The target is choline binding protein F from Streptococcus.

Target sequence: MKTGWQYLGNKWYYLRSSGAMATGWYQDGSTWYYLNTSNGAMTTGWFQVNGKWYYAYSSGALAVNTTVDGYYVNYNGEWVR

Starting minibinder: DNHRSKASKRIRANQDAEALMRMAKSAMAQARRNGDNSPETRDALRDLMKQLEKLLPDASPELQKAIRRLLREIKKFLKQ

The two are predicted to dock like this:
């Protein structure tokens, strides 16, 4: 049974210990990821969840407490006006 | 433009690279357990290597050493 990070069709996915595909917010260590709620594909770039903007690097890691493209994201990864 | 400093670029590079390193270690560990040398596994490791190499100049000195060590490990794995 496969578990953990999987690379298929040039996209990344995460399989839980049960083998179930993770969707939505997922934390691996201290790093947050957002996995597409429909197909589980790892999100990169700017994306919006529940009206709030976030940035994920090309690795999928959520940017926190830093400035990306001139926009500050806080310790929760949320863009702050 | 002066609001963007080497420190900010380093923070972003470190956050990105640490995630890439965890993914690469996971992929290799999984492949070793399963005896898996599939094209998909090799493509994953090559993709991770390219991204790590791109981030290397901007990463902190301590992380650069860890990245270089991991890149050597990935290259050895891919030669098998």
């Amino acid at each position: 049974m496969k578990t953990g990070w999987q690379y298929l069709g040039n996209k990344w996915y995460y399989l839980r210990s049960s083998g179930a595909m993770a969707t939505g917010w997922y934390q691996d260590g201290s790093t947050w990821y957002y996995l597409n709620t429909s197909n589980g594909a790892m999100t990169t770039g700017w994306f919006q969840v529940n009206g709030k903007w976030y940035y994920a690097y090309s690795s999928g890691a959520l940017a926190v407490n830093t400035t990306v493209d001139g926009y500050y994201v806080n310790y929760n990864g949320e863009w702050v006006r | 433009d002066n609001h963007r400093s080497k420190a900010s670029k380093r923070i972003r590079a470190n956050q990105d690279a640490e995630a890439l390193m965890r993914m690469a270690k996971s992929a290799m560990a999984q492949a070793r357990r399963n005896g898996d040398n599939s094209p998909e596994t090799r493509d994953a490791l090559r993709d991770l290597m390219k991204q790590l190499e791109k981030l290397l100049p901007d990463a902190s000195p301590e992380l650069q050493k860890a990245i270089r060590r991991l890149l050597r490990e990935i290259k050895k794995f891919l030669k098998q």

All structures and binding effects here are predicted, not measured, and may be mistaken.

What does R12L+E40L+Q51S do to the starting binder, our first parent? Its R12, on helix 1, lies against target Y57 and T66 and hydrogen-bonds to the T67 backbone. On helix 2, E40 grazes target Y7 and Q51 hydrogen-bonds to target S58.

Result: The mutant ranks far worse and cannot be placed reliably on the target. Leucine cannot make arginine's hydrogen bond, though any of the three changes could be responsible.

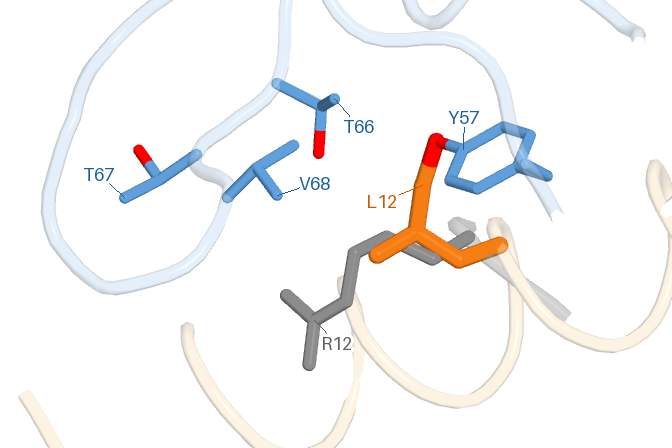
R12L near target Y57, T66, T67 and V68, with the old side chain gray, the new one orange and target residues blue. Each close-up shows one of several predicted models, with close polar atoms joined by dashes; the text follows the consensus of the predictions, so the two can differ.

How about R12E+A19T+D43E? Besides R12 and its hold on target Y57, T66 and T67, this replaces A19, which sits lightly against target T31, Y33, S59 and A61, and D43, which brushes target Y7.

Result: It is computed to be strongly unfavorable, with no dependable binding mode. Glutamate reverses arginine's charge and cannot donate to a backbone carbonyl, while threonine may crowd position 19.

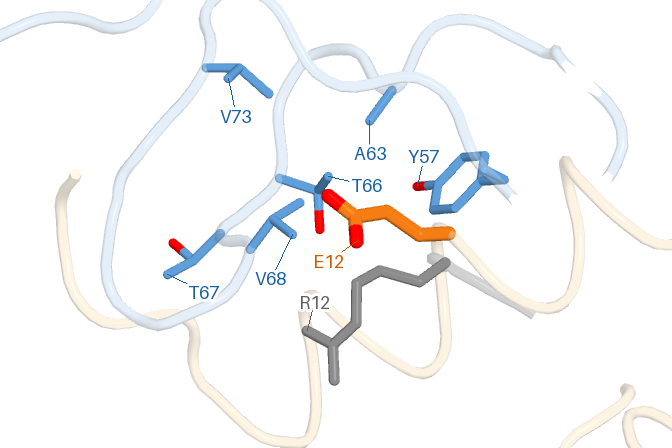
R12E overlaid on the parent's pose, near target Y57, T66 and T67.

What happens with S8F+R12V+A19V? All three positions are on helix 1. S8 skims target T66 and T67, which R12 engages more firmly, and A19 lies close to target Y33 and A61.

Result: This ranks far worse, and its placement is uncertain. Valine lacks arginine's reach and is a poor helix former, so both the contacts and the helix may suffer.

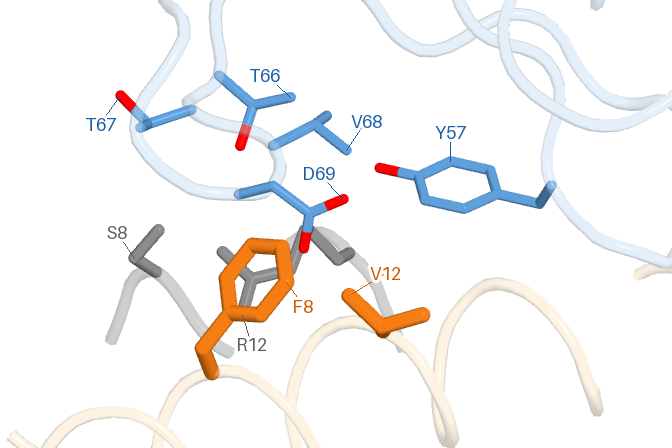
R12V and S8F beside target Y57, T66, T67, V68 and D69.

How does M23F+D47P+L48F fare? The binder's M23 rests against target W5 and W12, L48 also leans on that W12, and D47 only grazes target Y7 and W12.

Result: The combination is computed to be highly unfavorable, leaving no trustworthy complex. Proline probably disrupts helix 2, so we cannot tell whether the phenylalanines would fit against the tryptophans.

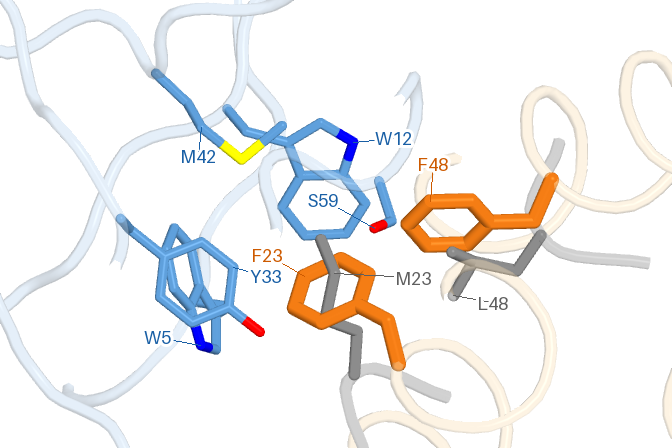
M23F and L48F with target W5, W12, Y33 and M42.

And S8L+Q51M+K76R? In the parent, S8 is in light contact with target T66 and T67, Q51 hydrogen-bonds to target S58, and K76 on helix 3 has no lasting target contact.

Result: It ranks worse. L8 stays peripheral and R76 stays off the interface. M51 merely brushes target S58, and R12 no longer lies against target T66. Losing the glutamine's hydrogen bond is one plausible cost.

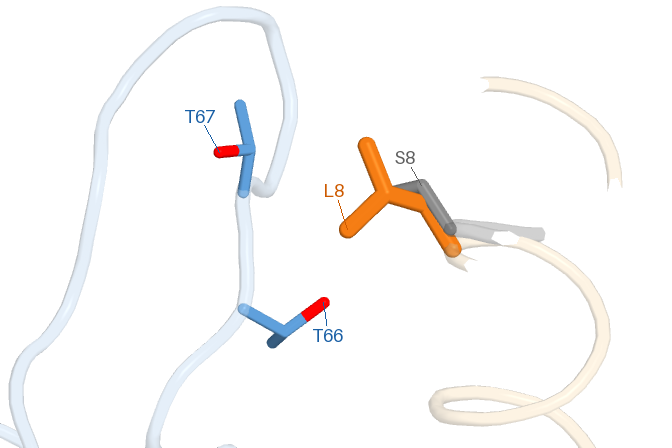
S8L next to target T66 and T67.

What comes of R12L+A19F+A44N? R12 spans target Y57, T66 and T67, A19 sits near target Y33 and S59, and A44 on helix 2 nestles against target Y7 and W12.

Result: The mutant ranks far worse, with no clear docking position. Both alanines face the target, so larger side chains may hold the helices away from it, on top of any cost of losing R12.

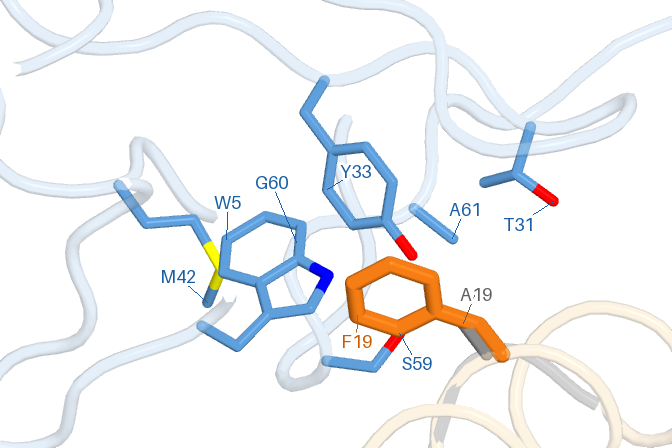
A19F overlaid on the parent's pose, among target T31, Y33, S59 and A61.

Where does Q30K+E40S+A44Y land? The binder's Q30 hydrogen-bonds to target Q6 and the T3 backbone. E40 skims target Y7, and A44 sits against target Y7 and W12.

Result: These changes are computed to be very unfavorable, and no convincing complex emerges. Tyrosine may be too large for the alanine's place, but its effect is not separated from the others.

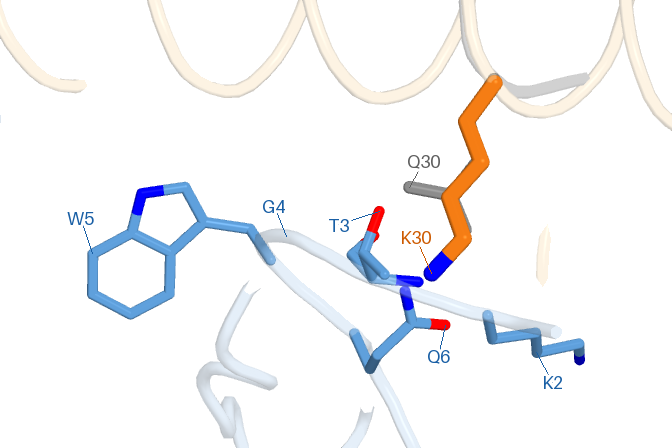
Q30K overlaid on the parent's pose, beside target residues K2 through Q6.

What does R12I do alone? It puts a branched hydrocarbon in place of the arginine that lies along target Y57 and T66 and bonds to the T67 backbone.

Result: It ranks far worse and has no reliable placement. This one change is enough to unsettle the modelled complex. Arginine probably suits the site because it combines a long stem for packing with a tip that donates hydrogen bonds.

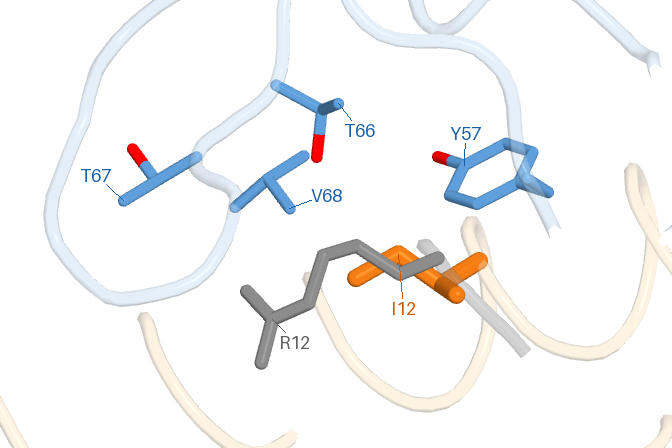
R12I with target Y57, T66, T67 and V68.

How does D16V+E40A+A44E compare? D16 on helix 1 rests against target Y57 and hydrogen-bonds to the side chain and backbone of target S59. E40 grazes target Y7, while A44 meets target Y7 and W12.

Result: The mutant is computed to be strongly unfavorable, its position unresolved. Valine cannot keep the aspartate's hydrogen bonds, and glutamate brings a charge up against aromatic rings. Either could hurt.

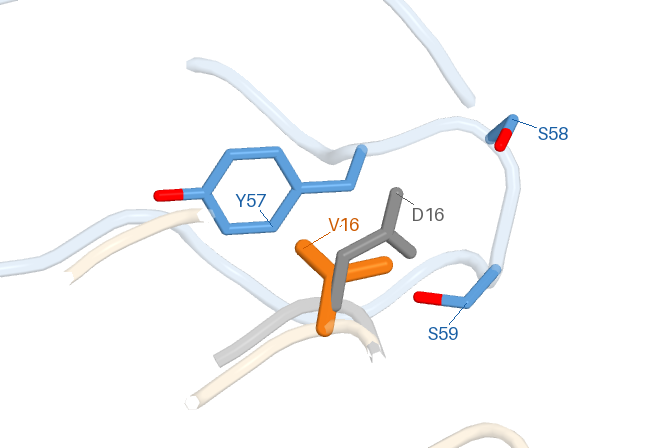
D16V overlaid on the parent's pose, by target Y57, S58 and S59.

What about D16N? The aspartate touching target Y57 and hydrogen-bonding to target S59 becomes a neutral amide of nearly the same shape.

Result: It ranks better and becomes the parent. N16 keeps those contacts and adds a hydrogen bond to target S58. Asparagine can donate as well as accept, which likely suits a loop offering serine hydroxyls and exposed backbone.

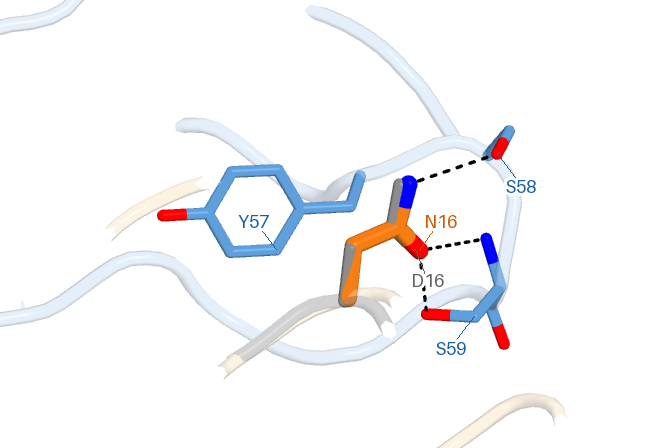
D16N beside target Y57, S58 and S59.

What follows from L20Y+A29R+D47Y? L20, a helical turn beyond N16, lies against target S59. Neither A29 nor D47 has a consistent target contact in this parent.

Result: The mutant is computed to be favorable, and all three changes join N16 in the new parent. Y20 lies along target S58 and S59, hydrogen-bonding to both backbones and the S58 side chain. Y47 settles against target Y7 and W12, while R29 has no steady partner.

Some contacts go: M23 with target S59, Q30 with target Q6, and A44 with target W12. The tyrosines plausibly outweigh these losses by covering more of the serine loop and the aromatic patch, though neither is tested alone.

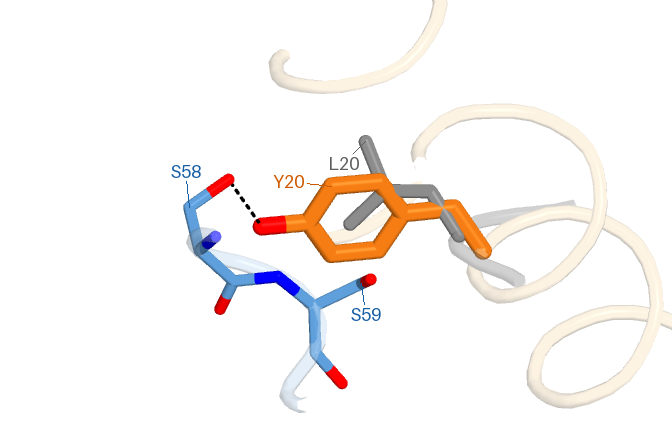
L20Y with target S58 and S59.

Does L63I matter? This binder leucine is on helix 3 and makes no sustained contact with the target.

Result: It ranks far worse. I63 is also off the interface, yet R12 loses target T66 and T67, and Q15 loses its hydrogen bond to the target V64 backbone, while M23 gains contact with target M42. Direct contacts do not explain this. Isoleucine's different branching may shift how the helices fit together.

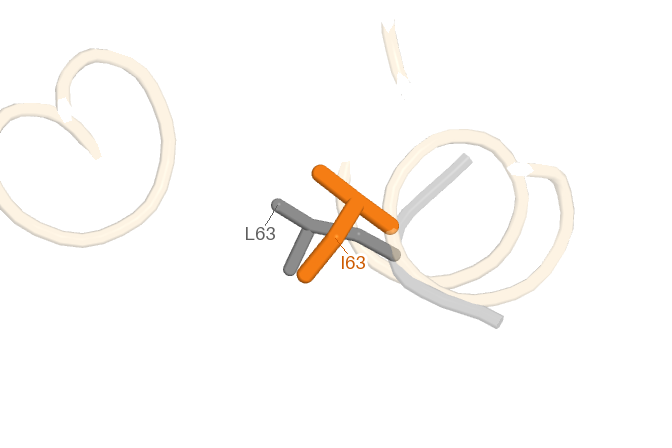
L63I, with no target residue near enough to show.

What is the effect of R12F+M23I+E40R? R12 holds target Y57, T66 and T67, M23 lies on target W5 and W12, and E40 now rests against target L8.

Result: It is computed to be highly unfavorable. I23 and R40 keep their predecessors' partners, but F12 retains only target Y57. That points to the arginine as the likely main loss, since a phenyl ring cannot replace its hydrogen bond.

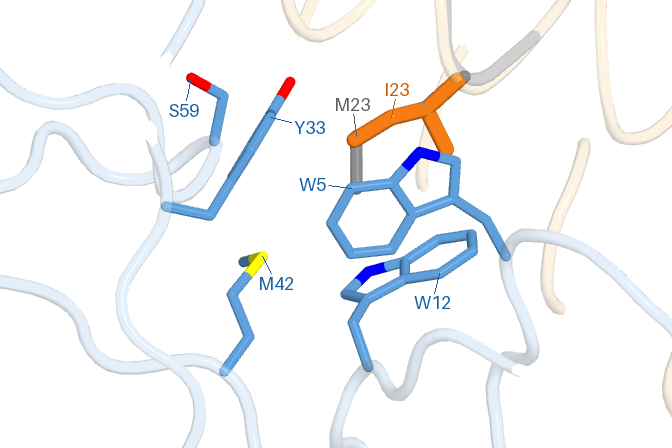
M23I among target W5, W12, Y33 and M42.

How does Y20Q+Q30R+L48A turn out? Y20 covers and hydrogen-bonds to target S58 and S59, Q30 bonds to the target T3 backbone, and L48 leans on target W12.

Result: This mutant ranks worse. Q20 keeps only packing against target S59, R30 switches to the target W5 backbone, and A48 falls out of contact. Elsewhere, D43 meets target Y7, A44 meets target W12, and Y47 bonds to the target S58 backbone. These gains apparently do not replace what the tyrosine and leucine supply.

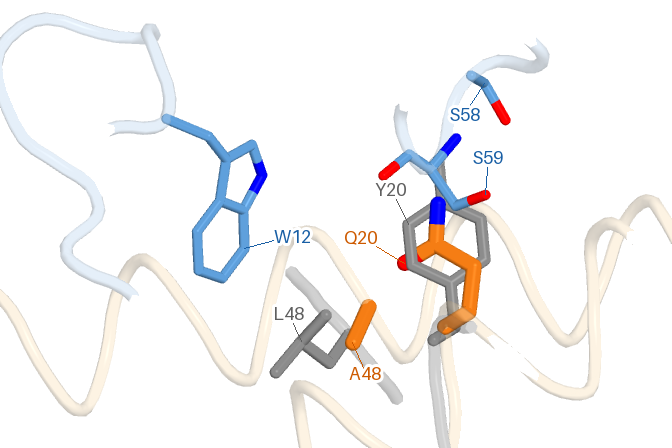
Y20Q and L48A near target W12, S58 and S59.

What if N16D restores the original aspartate? The parent's asparagine touches target Y57 and hydrogen-bonds to target S58 and S59.

Result: The reversal is computed to be unfavorable. D16 holds target S59 but loses Y57 and S58. R12 trades target T66 and T67 for a bond to Y55, and Q15 loses its bond to target Y57, though Q30 and N34 gain contacts with target T3 and M1. The amide is preferred in both backgrounds, probably for its ability to donate.

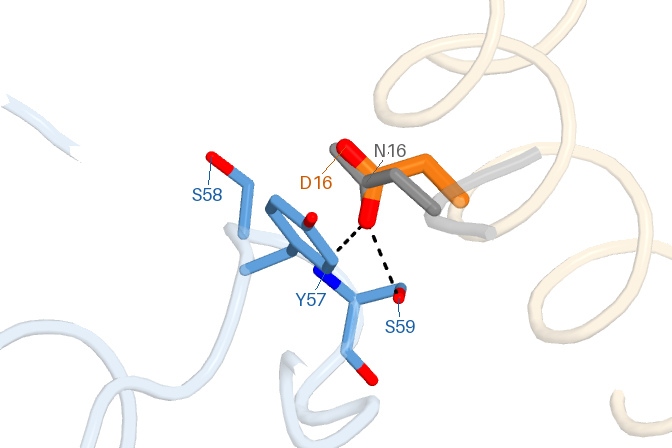
N16D next to target Y57, S58 and S59.

What does A19L+R22K+E40H bring? A19 lightly meets target Y33, S59 and A61, R22 hydrogen-bonds to target T31, and E40 lies against target L8.

Result: It ranks far worse, without a credible docked structure. Leucine may overfill the space at position 19, and lysine may not reproduce the longer arginine's bond.

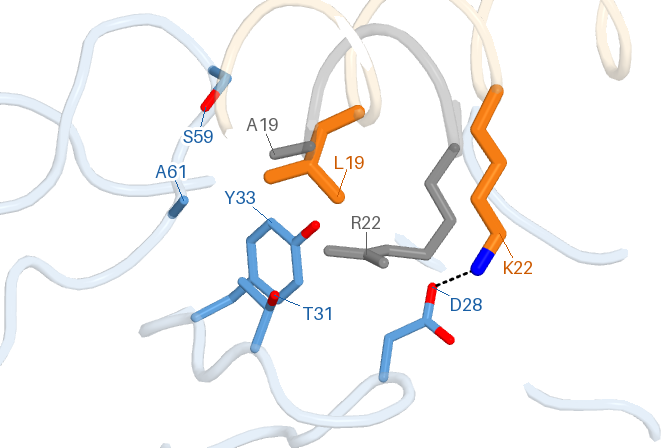
A19L and R22K with target T31, Y33, S59 and A61.

How about I11H? This helix 1 isoleucine sits at the edge of the interface, just brushing target T66.

Result: The change ranks worse. H11 skims target Y57 and T66, while R12 loses target T66 and T67 and Q15 loses its bond to target Y57. Farther along, Q30 gains target K2 and Q6. Histidine may nudge the helix, disturbing neighbors that matter more than it does.

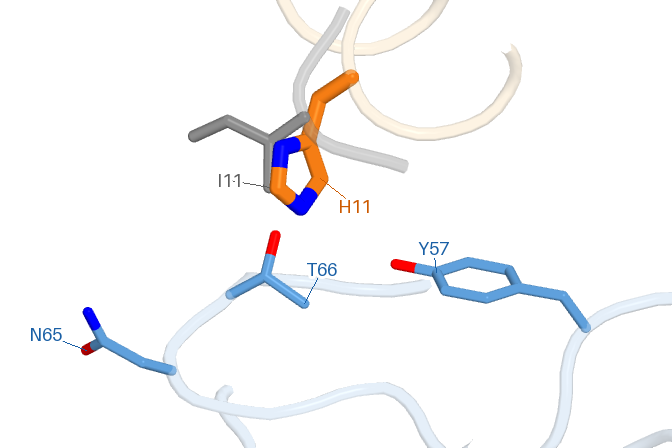
I11H beside target Y57, N65 and T66.

And K6R? The lysine lies early in helix 1, with no regular partner on the target.

Result: The mutant ranks about the same, and the parent is kept. R6 finds no partner either, and preserving the charge away from the interface presumably alters little.

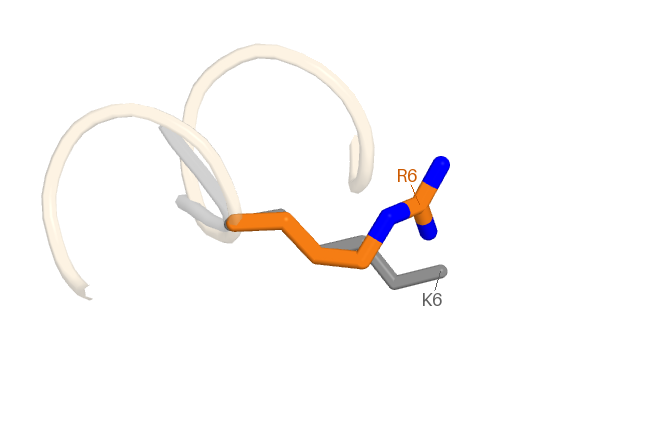
K6R, with no target residue close enough to draw.

What happens with A19V+R22K+Y47G? A19 grazes target Y33, S59 and A61, R22 bonds to target T31, and Y47 rests on target Y7 and W12.

Result: This is computed to be strongly unfavorable, and the binding mode is uncertain. Glycine removes the aromatic ring and may loosen helix 2, while valine could crowd position 19 and lysine could weaken the bond to target T31.

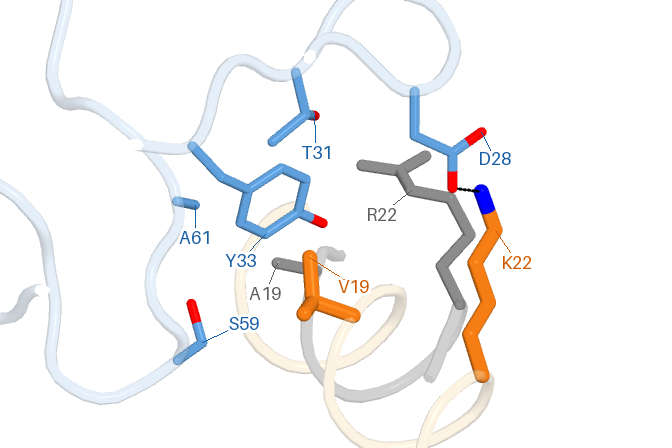
A19V and R22K near target T31, Y33, S59 and A61.

The best design overall carries D16N+L20Y+A29R+D47Y. It ranks far better than the start, and its interface is predicted with confidence.

Final sequence: DNHRSKASKRIRANQNAEAYMRMAKSAMRQARRNGDNSPETRDALRYLMKQLEKLLPDASPELQKAIRRLLREIKKFLKQ

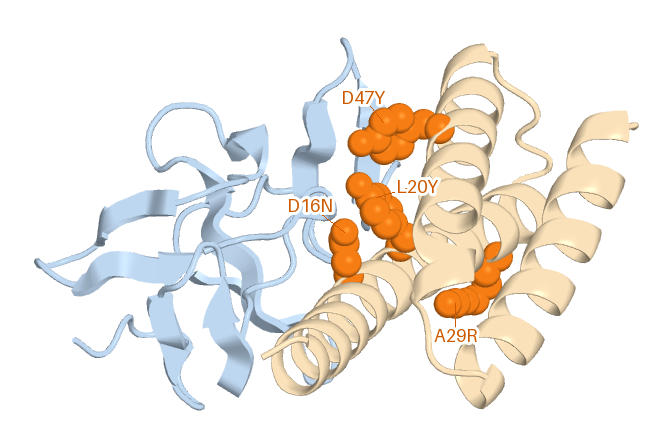
The final complex, with the target pale blue, the binder pale orange and side chains that differ from the start as orange spheres.

For this target, the predictions favor a helix 1 that combines packing with hydrogen bonds. Position 12 prefers arginine, lying on target Y57 and T66 and reaching the T67 backbone, while Q15 bonds to target Y57 and the V64 backbone. At the target's S58 and S59 loop, asparagine ranks above aspartate at position 16, and tyrosine appears to suit position 20. R22 and Q30 add bonds to target T31 and the T3 backbone.

The target's aromatic patch is predicted to favor largely nonpolar partners: M23 against target W5 and W12, a small A44 against target Y7, Y47 across target Y7 and W12, and L48 on target W12. Beside them, E40 rests on target L8. Support for these, as for Y20, comes from modelled contacts and combined changes only.

The predictions argue against replacing R12, enlarging A19 or A44, or putting proline or glycine at position 47, although only the first is tested alone. They also disfavor I11H and L63I, so even residues with little or no target contact may help keep the interface aligned.